The surface that this nanobody covered on small ribosomal subunit protein uS8 lay where a helix met neighbouring strands. The helix presented mostly polar and acidic side chains, the strands presented phenylalanine rings, and a loop leading into the helix bordered the patch.

Target sequence: MTGNDPFANALSALNNAESVGHLEQTVSPASNEIGSVLEVFYDRGYIDGFSFVDDGKAGEFEVELKGAINECGPVKPRYSAGADEFEKWEKRFLPARDYGTLVVTTSHGIMSHYEAREQGVGGQVIAYVY

Starting nanobody: QVQLQESGGGLVQPGGSLRLSCAASGYTSKFAILNWVRQAPGEGREWVSGIMVSDGSTYYADSVKGRFTIARDNVKNTLYLLMDSLKSDDTAVYYCARNIVLGNIDDPGVYWGQGTQVTVSS

Structure prediction before any mutation:
Amino acid sequence: MTGNDPFANALSALNNAESVGHLEQTVSPASNEIGSVLEVFYDRGYIDGFSFVDDGKAGEFEVELKGAINECGPVKPRYSAGADEFEKWEKRFLPARDYGTLVVTTSHGIMSHYEAREQGVGGQVIAYVY
Amino acid sequence: QVQLQESGGGLVQPGGSLRLSCAASGYTSKFAILNWVRQAPGEGREWVSGIMVSDGSTYYADSVKGRFTIARDNVKNTLYLLMDSLKSDDTAVYYCARNIVLGNIDDPGVYWGQGTQVTVSS
């Protein structure tokens, strides 16, 4: 097993679990980056929550699913976008205007593109969910 | 997002005590782990202690176990570090930090305060 991209692996695990209707999915290893993306997913209504579990290593997240994810995934490469430049990435990764969420890493933290636009900050687009 | 501001630092003699505070403004996620991290002059950052917002579980670095106590006041949205039996090598800038993974402070999901200086000097 190669864990070259734990971030992408975590998002794939969520996709797979949702597609088969599981109510819970563990993702491992945990990271603050993955956890912050899960936080955005929670705030936008895609998951019911998650818990950090100390496994003596990097840790795990136990994610509570509710069937609200149609698809999620990483954005590769992590495109840079200014606060007024998210529309083309919405069109590329999301099925409709104002539907779904891009996750953006900014100097002010990891947040939805809606919040990044509101704060007037840009950053790198790292994930999508709808 | 959460904004963090530390206070309570100062000069104290060895063996003394000090209480640090970290006021959080804005939203504090129920998924967060709130931490104290310190940085001595010319050194890297050292994780000191953490508390899970979800259940109040507390964790400490070996270097401070039995001497430091982390606590959170949910009503005031304030994180505390009670430091007893202070030693000269506890001298550092102390930061509060919000993360989601226990002890891991080196990735982009960590939010930092500005820091408060603690100096332990005879």

All structures and outcomes here were computed predictions, and experiments might show different effects on binding. Residues were numbered sequentially along each chain, without an antibody numbering scheme. Each design was compared with its parent, the best design up to that point.

## Design 1: tyrosine at 98

The first substitution put tyrosine in place of Arg98, a residue of the binder's CDR3 loop that formed a salt bridge with target Glu39. The design ranked worse and was set aside. It could not be placed reliably on the target, so the cause was uncertain, though a rigid ring may have fitted poorly here.

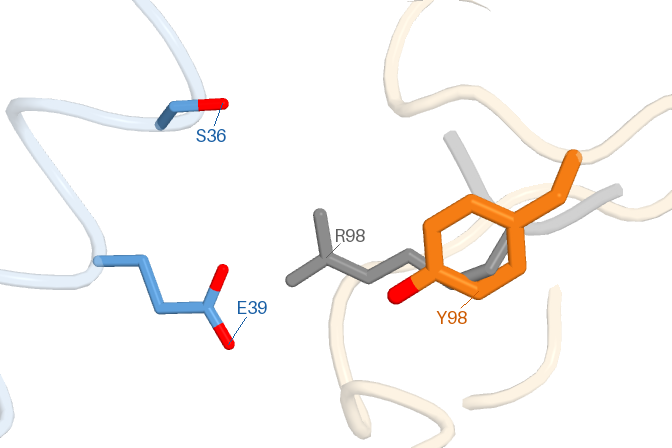
Tyrosine in place of Arg98 near target Ser36 and Glu39, with the old side chain gray, the new one orange and target residues blue. In every panel, a dashed line is a polar contact in that particular model; the description keeps to bonds found in a majority of the models.

## Design 2: alanine at 107

Alanine was tried in place of Asp107 in CDR3. The aspartate hydrogen-bonded to the backbone of target Asn32 and Glu33, and also lay against Asn32 and bonded to its side chain. This ranked worse than the parent. No dependable arrangement emerged, but a methyl group cannot accept hydrogen bonds, and their loss was the likely cost.

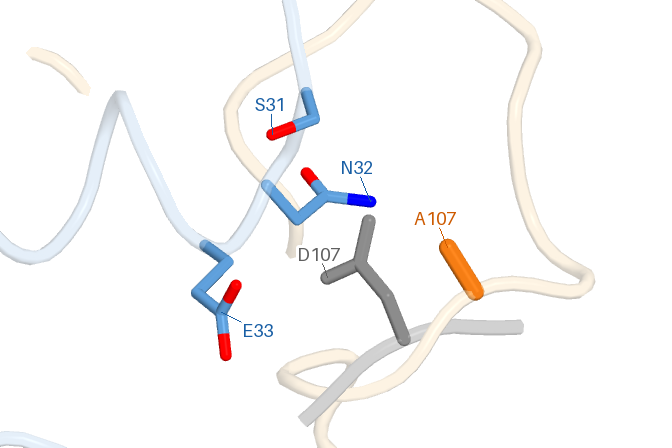
Alanine in place of Asp107, with target Ser31, Asn32 and Glu33.

## Design 3: histidine at 29

In CDR1, histidine went in place of Ser29, which hydrogen-bonded to target Glu39. The ranking worsened, and serine stayed. The histidine's position was unresolved; perhaps its larger ring could not meet the glutamate as the small hydroxyl had.

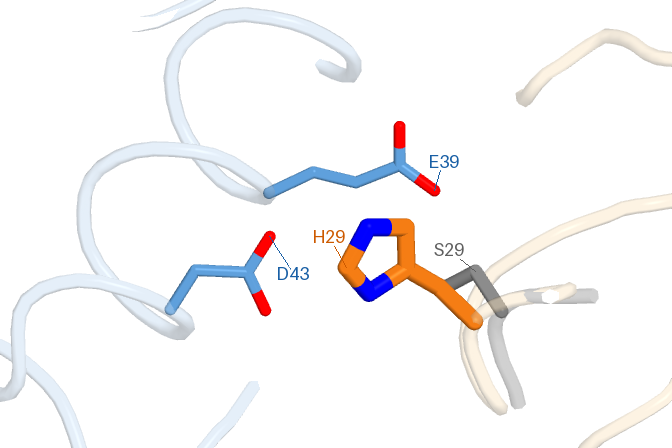
Histidine in place of Ser29, with target Glu39 and Asp43.

## Design 4: histidine at 107

This design carried histidine in place of Asp107, the binder's link to the backbone of target Asn32 and Glu33. It ranked far worse, with no trustworthy view of its contacts. Backbone NH groups at the start of a helix often welcome a compact, negatively charged acceptor, and a bulky, mostly neutral ring was probably a poor stand-in.

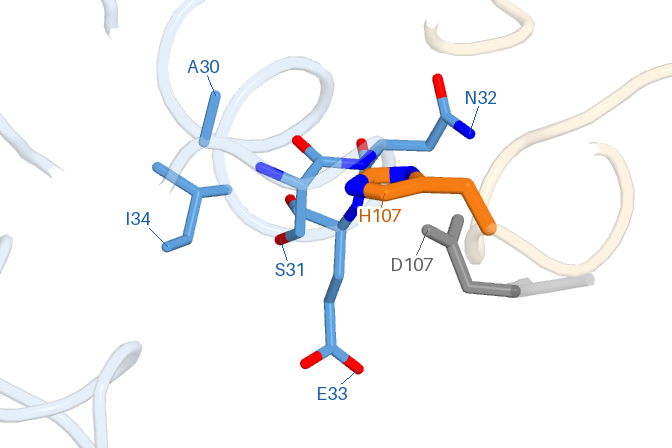
Histidine in place of Asp107, overlaid on the parent's pose near target Asn32 and Glu33.

## Design 5: leucine at 31

Leucine in place of Phe31 changed a CDR1 ring that rested against target Glu39, Tyr42, Gly49 and Phe50. The result ranked worse. Its geometry was uncertain, but since leucine is also hydrophobic, the ring's breadth or flatness seemed to matter.

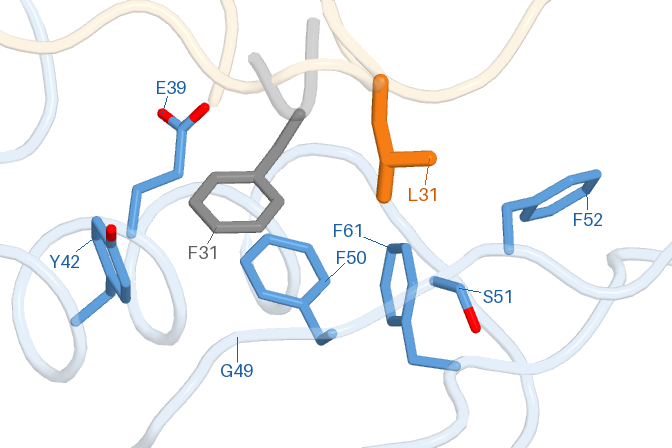
Leucine in place of Phe31, with target Glu39, Tyr42, Gly49 and Phe50.

## Design 6: aspartate at 101

The next substitution was aspartate in place of Val101. This CDR3 valine nestled against target Ala30, Ser31, Asn32 and Phe52, while its backbone hydrogen-bonded to Asn32. The design ranked far worse and yielded no reliable complex. A plausible reason was the cost of stripping water from a carboxylate in a spot suited to a nonpolar group.

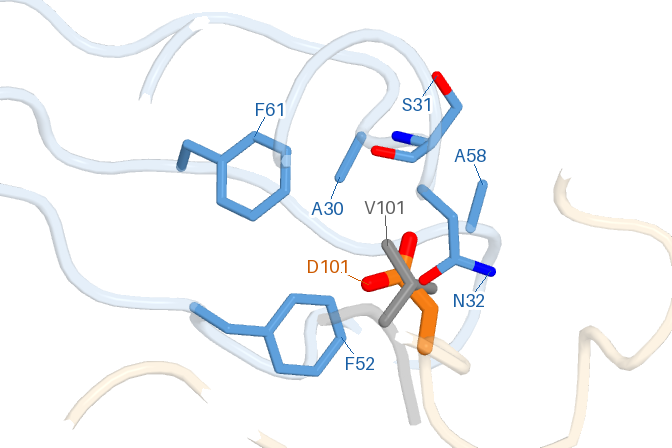
Aspartate in place of Val101, overlaid on the parent's pose near target Ala30, Ser31, Asn32 and Phe52.

## Design 7: asparagine at 98

Asparagine was introduced in place of Arg98, the salt-bridge partner of target Glu39. The two designs ranked about level, and the parent was retained. Asparagine made no lasting contact with the target, which suggested that the salt bridge was dispensable and that tyrosine's earlier penalty came from its own shape.

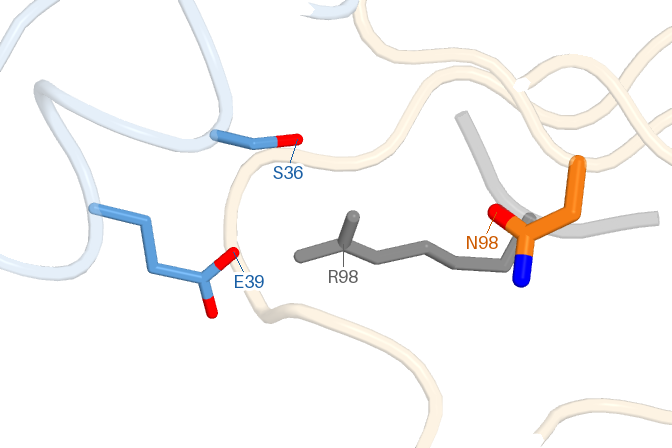
Asparagine in place of Arg98, with target Ser36 and Glu39.

## Design 8: serine at 101

Here serine stood in place of Val101, which touched both the target's loop and its Phe52 ring. Serine ranked worse. Its contacts could not be established, but a small polar side chain would be expected to leave some of valine's space unfilled.

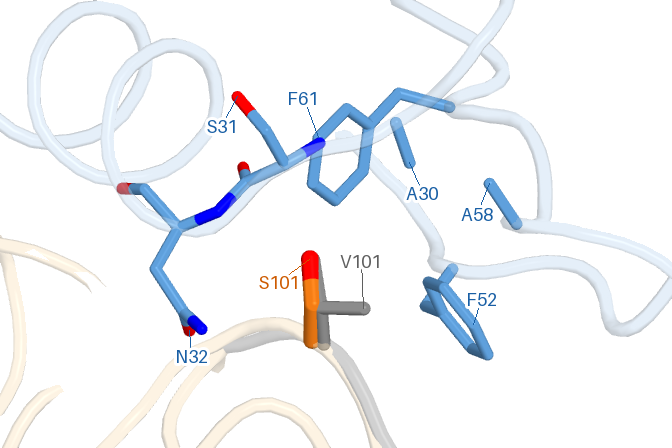
Serine in place of Val101, with target Ala30, Ser31, Asn32 and Phe52.

## Design 9: lysine at 101

Lysine in place of Val101 brought a positive charge to the position beside target Ala30, Ser31, Asn32 and Phe52. It ranked worse, and its placement remained doubtful. With acidic, neutral polar and basic replacements all behind valine, the site appeared to prefer a compact hydrophobic residue.

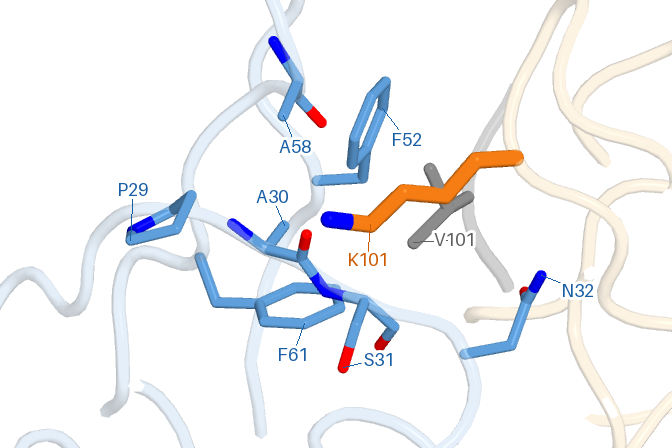
Lysine in place of Val101, overlaid on the parent's pose near target Ala30, Ser31, Asn32 and Phe52.

## Design 10: isoleucine at 107

Isoleucine was put in place of Asp107, the hydrogen-bond partner of target Asn32 and Glu33. The design ranked worse and had no well-defined fit. Neither a small nor a larger nonpolar group had matched aspartate, nor had histidine, pointing to a specific role for the carboxylate. The starting nanobody remained the parent.

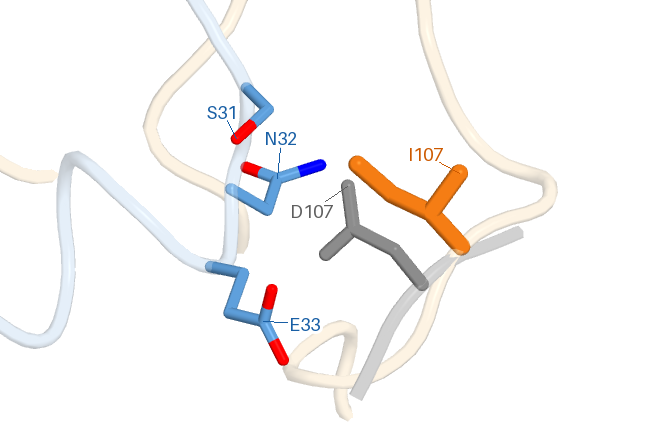
Isoleucine in place of Asp107, with target Ser31, Asn32 and Glu33.

## Design 11: threonine at 99

This design had threonine in place of Asn99, a CDR3 residue that leaned on target Asn32. It ranked far better and became the parent. Threonine only grazed Asn32, so the contacts did not explain the gain. An effect on the shape of CDR3 was possible but not demonstrated.

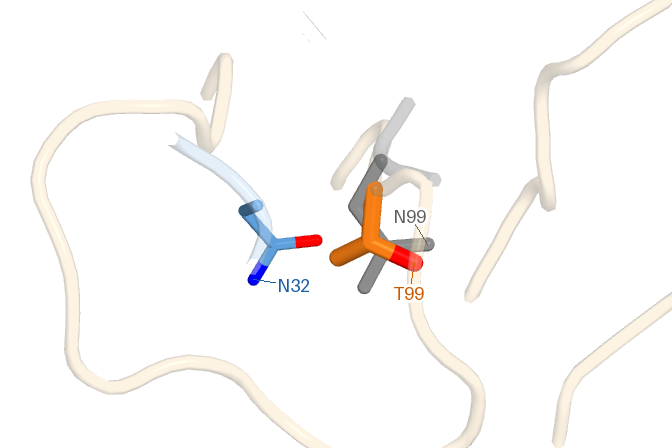
Threonine in place of Asn99, with target Asn32.

## Design 12: phenylalanine at 52

With Thr99 carried forward, phenylalanine went in place of Met52 in the binder's CDR2. In this parent, the methionine only brushed target Phe52, which happened to share its number. The substitution ranked better and was kept. The new ring settled against the target's ring, and binder Ile100 gained contact with target Ser36. Fuller contact between aromatic surfaces probably helped.

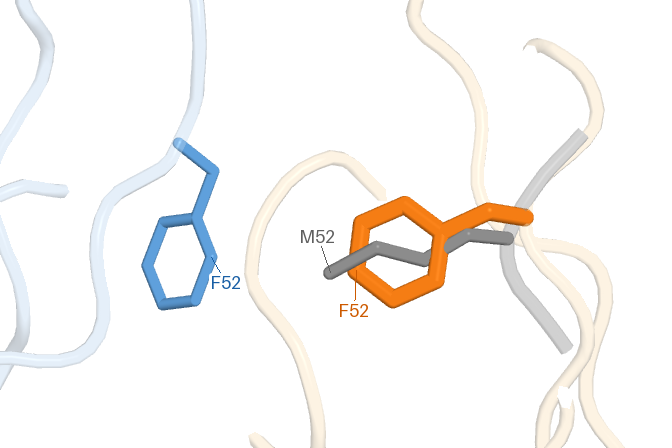
Phenylalanine in place of binder Met52, with target Phe52.

## Design 13: serine at 31

Serine was tested in place of Phe31, whose ring spanned target Glu39, Tyr42, Gly49 and Phe50. This ranked far worse, so the ring stayed. Serine reached only Phe50, and binder Lys30 lost both its hydrogen bond and its packing with target Tyr42. Together with the leucine result, this suggested that a broad ring was needed to cover the patch and perhaps to steady neighbouring CDR1 residues.

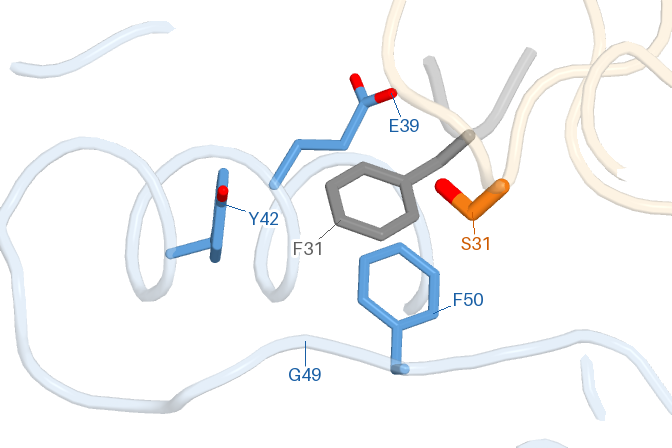
Serine in place of Phe31, with target Glu39, Tyr42, Gly49 and Phe50.

## Design 14: phenylalanine at 100

Phenylalanine in place of Ile100 altered a CDR3 residue that sat against target Gly35, Ser36, Glu39, Phe50 and Phe61, with a backbone hydrogen bond to Asn32. The design ranked better and took over as parent.

The ring kept the same partners, but contacts shifted around it. Binder Tyr27 gained a hydrogen bond to target Glu39, and the backbone of binder Gly109 gained one to target Ser36. Binder Lys30 stopped packing against target Tyr42, while target Glu39 lost its contact with binder Phe31 and its salt bridge with binder Arg98. The larger side chain may have filled the space between helix and strands more completely, although that effect could not be separated from the surrounding shifts.

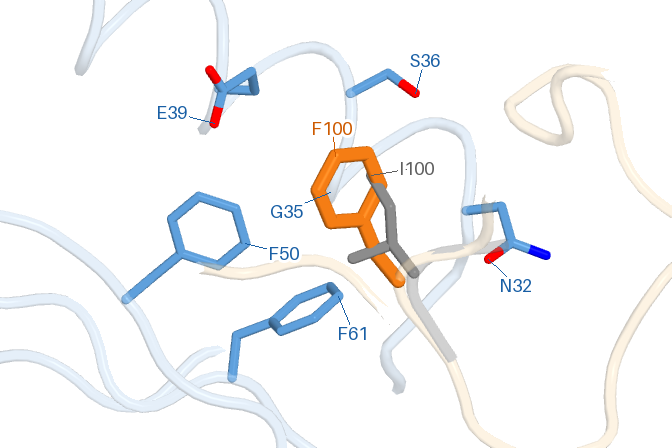
Phenylalanine in place of Ile100, with target Asn32, Gly35, Ser36, Glu39, Phe50 and Phe61.

## Design 15: leucine at 99

Leucine was tried in place of Thr99, which in this parent rested on target Asn32. The ranking hardly moved, and threonine was retained. Leucine also lay against Asn32, while binder Arg98 gained a hydrogen bond to target Ser36 and binder Val101 reached target Phe61. These added contacts brought no clear benefit, and threonine's hydroxyl and particular branching seemed inessential.

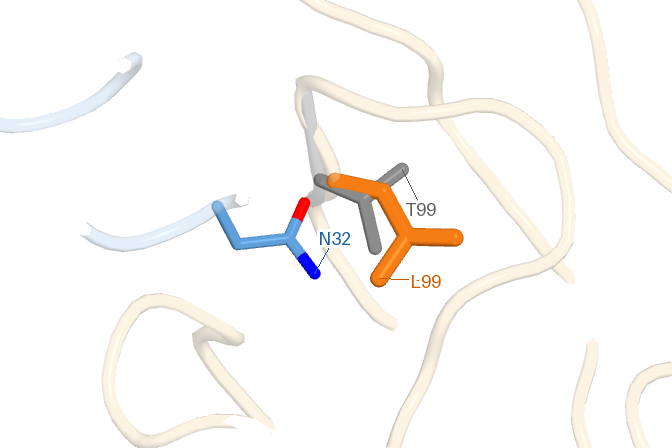
Leucine in place of Thr99, with target Asn32.

## Design 16: threonine at 100

This substitution set threonine in place of Phe100, which contacted target Gly35, Ser36, Glu39, Phe50 and Phe61 and bonded through its backbone to Asn32. It ranked worse and was dropped. Threonine kept the backbone bond but packed against only Gly35 and Phe61. The hydrogen bonds from binder Tyr27 and Gly109 disappeared. Binder Lys30 regained its packing with target Tyr42, binder Arg98 recovered its salt bridge, and binder Val101 touched target Phe61, but these apparently could not offset the lost hydrophobic bulk.

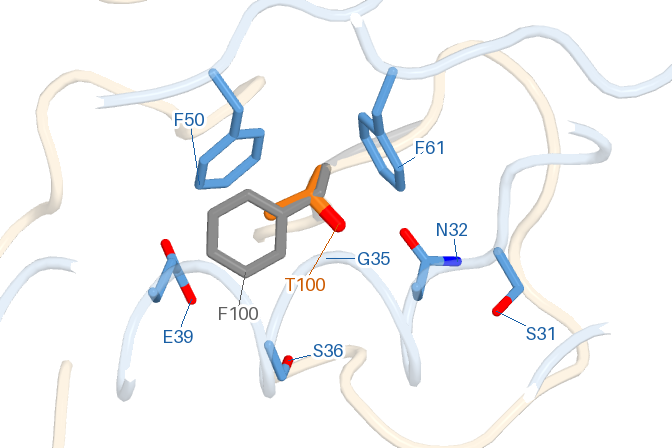
Threonine in place of Phe100, with target Asn32, Gly35, Ser36, Glu39, Phe50 and Phe61.

## The overall picture

The best design combined threonine in place of Asn99, phenylalanine in place of Met52 and phenylalanine in place of Ile100. It ranked far better than the starting nanobody, and its interface was predicted with confidence.

Final sequence: QVQLQESGGGLVQPGGSLRLSCAASGYTSKFAILNWVRQAPGEGREWVSGIFVSDGSTYYADSVKGRFTIARDNVKNTLYLLMDSLKSDDTAVYYCARTFVLGNIDDPGVYWGQGTQVTVSS

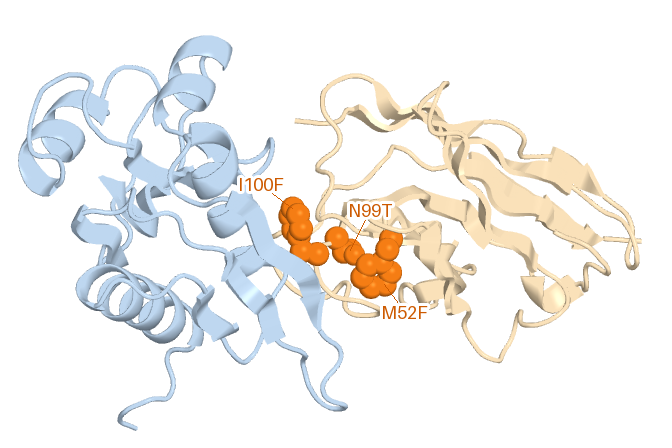
The whole final complex, with the target pale blue, the binder pale orange and the side chains that differ from the start as orange spheres.

The predictions favored a binder that covered the target's aromatic patch with well-fitted hydrophobic groups. Phenylalanine was preferred at binder position 31 against target Tyr42 and Phe50, at binder position 52 against target Phe52, and at binder position 100 between helix and strands. Valine suited binder position 101. At the start of the target helix, the favored arrangement was polar, with binder Asp107 engaging target Asn32 and Glu33 and the CDR3 backbone also bonding to Asn32. Serine was preferred to histidine at binder position 29, facing target Glu39.

Other binder positions allowed more latitude. Threonine far outranked asparagine at 99, and leucine later served about as well as threonine, while position 98 did not appear to need its salt bridge. The changes to avoid, according to the predictions, were polar or charged residues at 101, loss of the carboxylate at 107, smaller side chains at 31 or 100, and tyrosine at 98.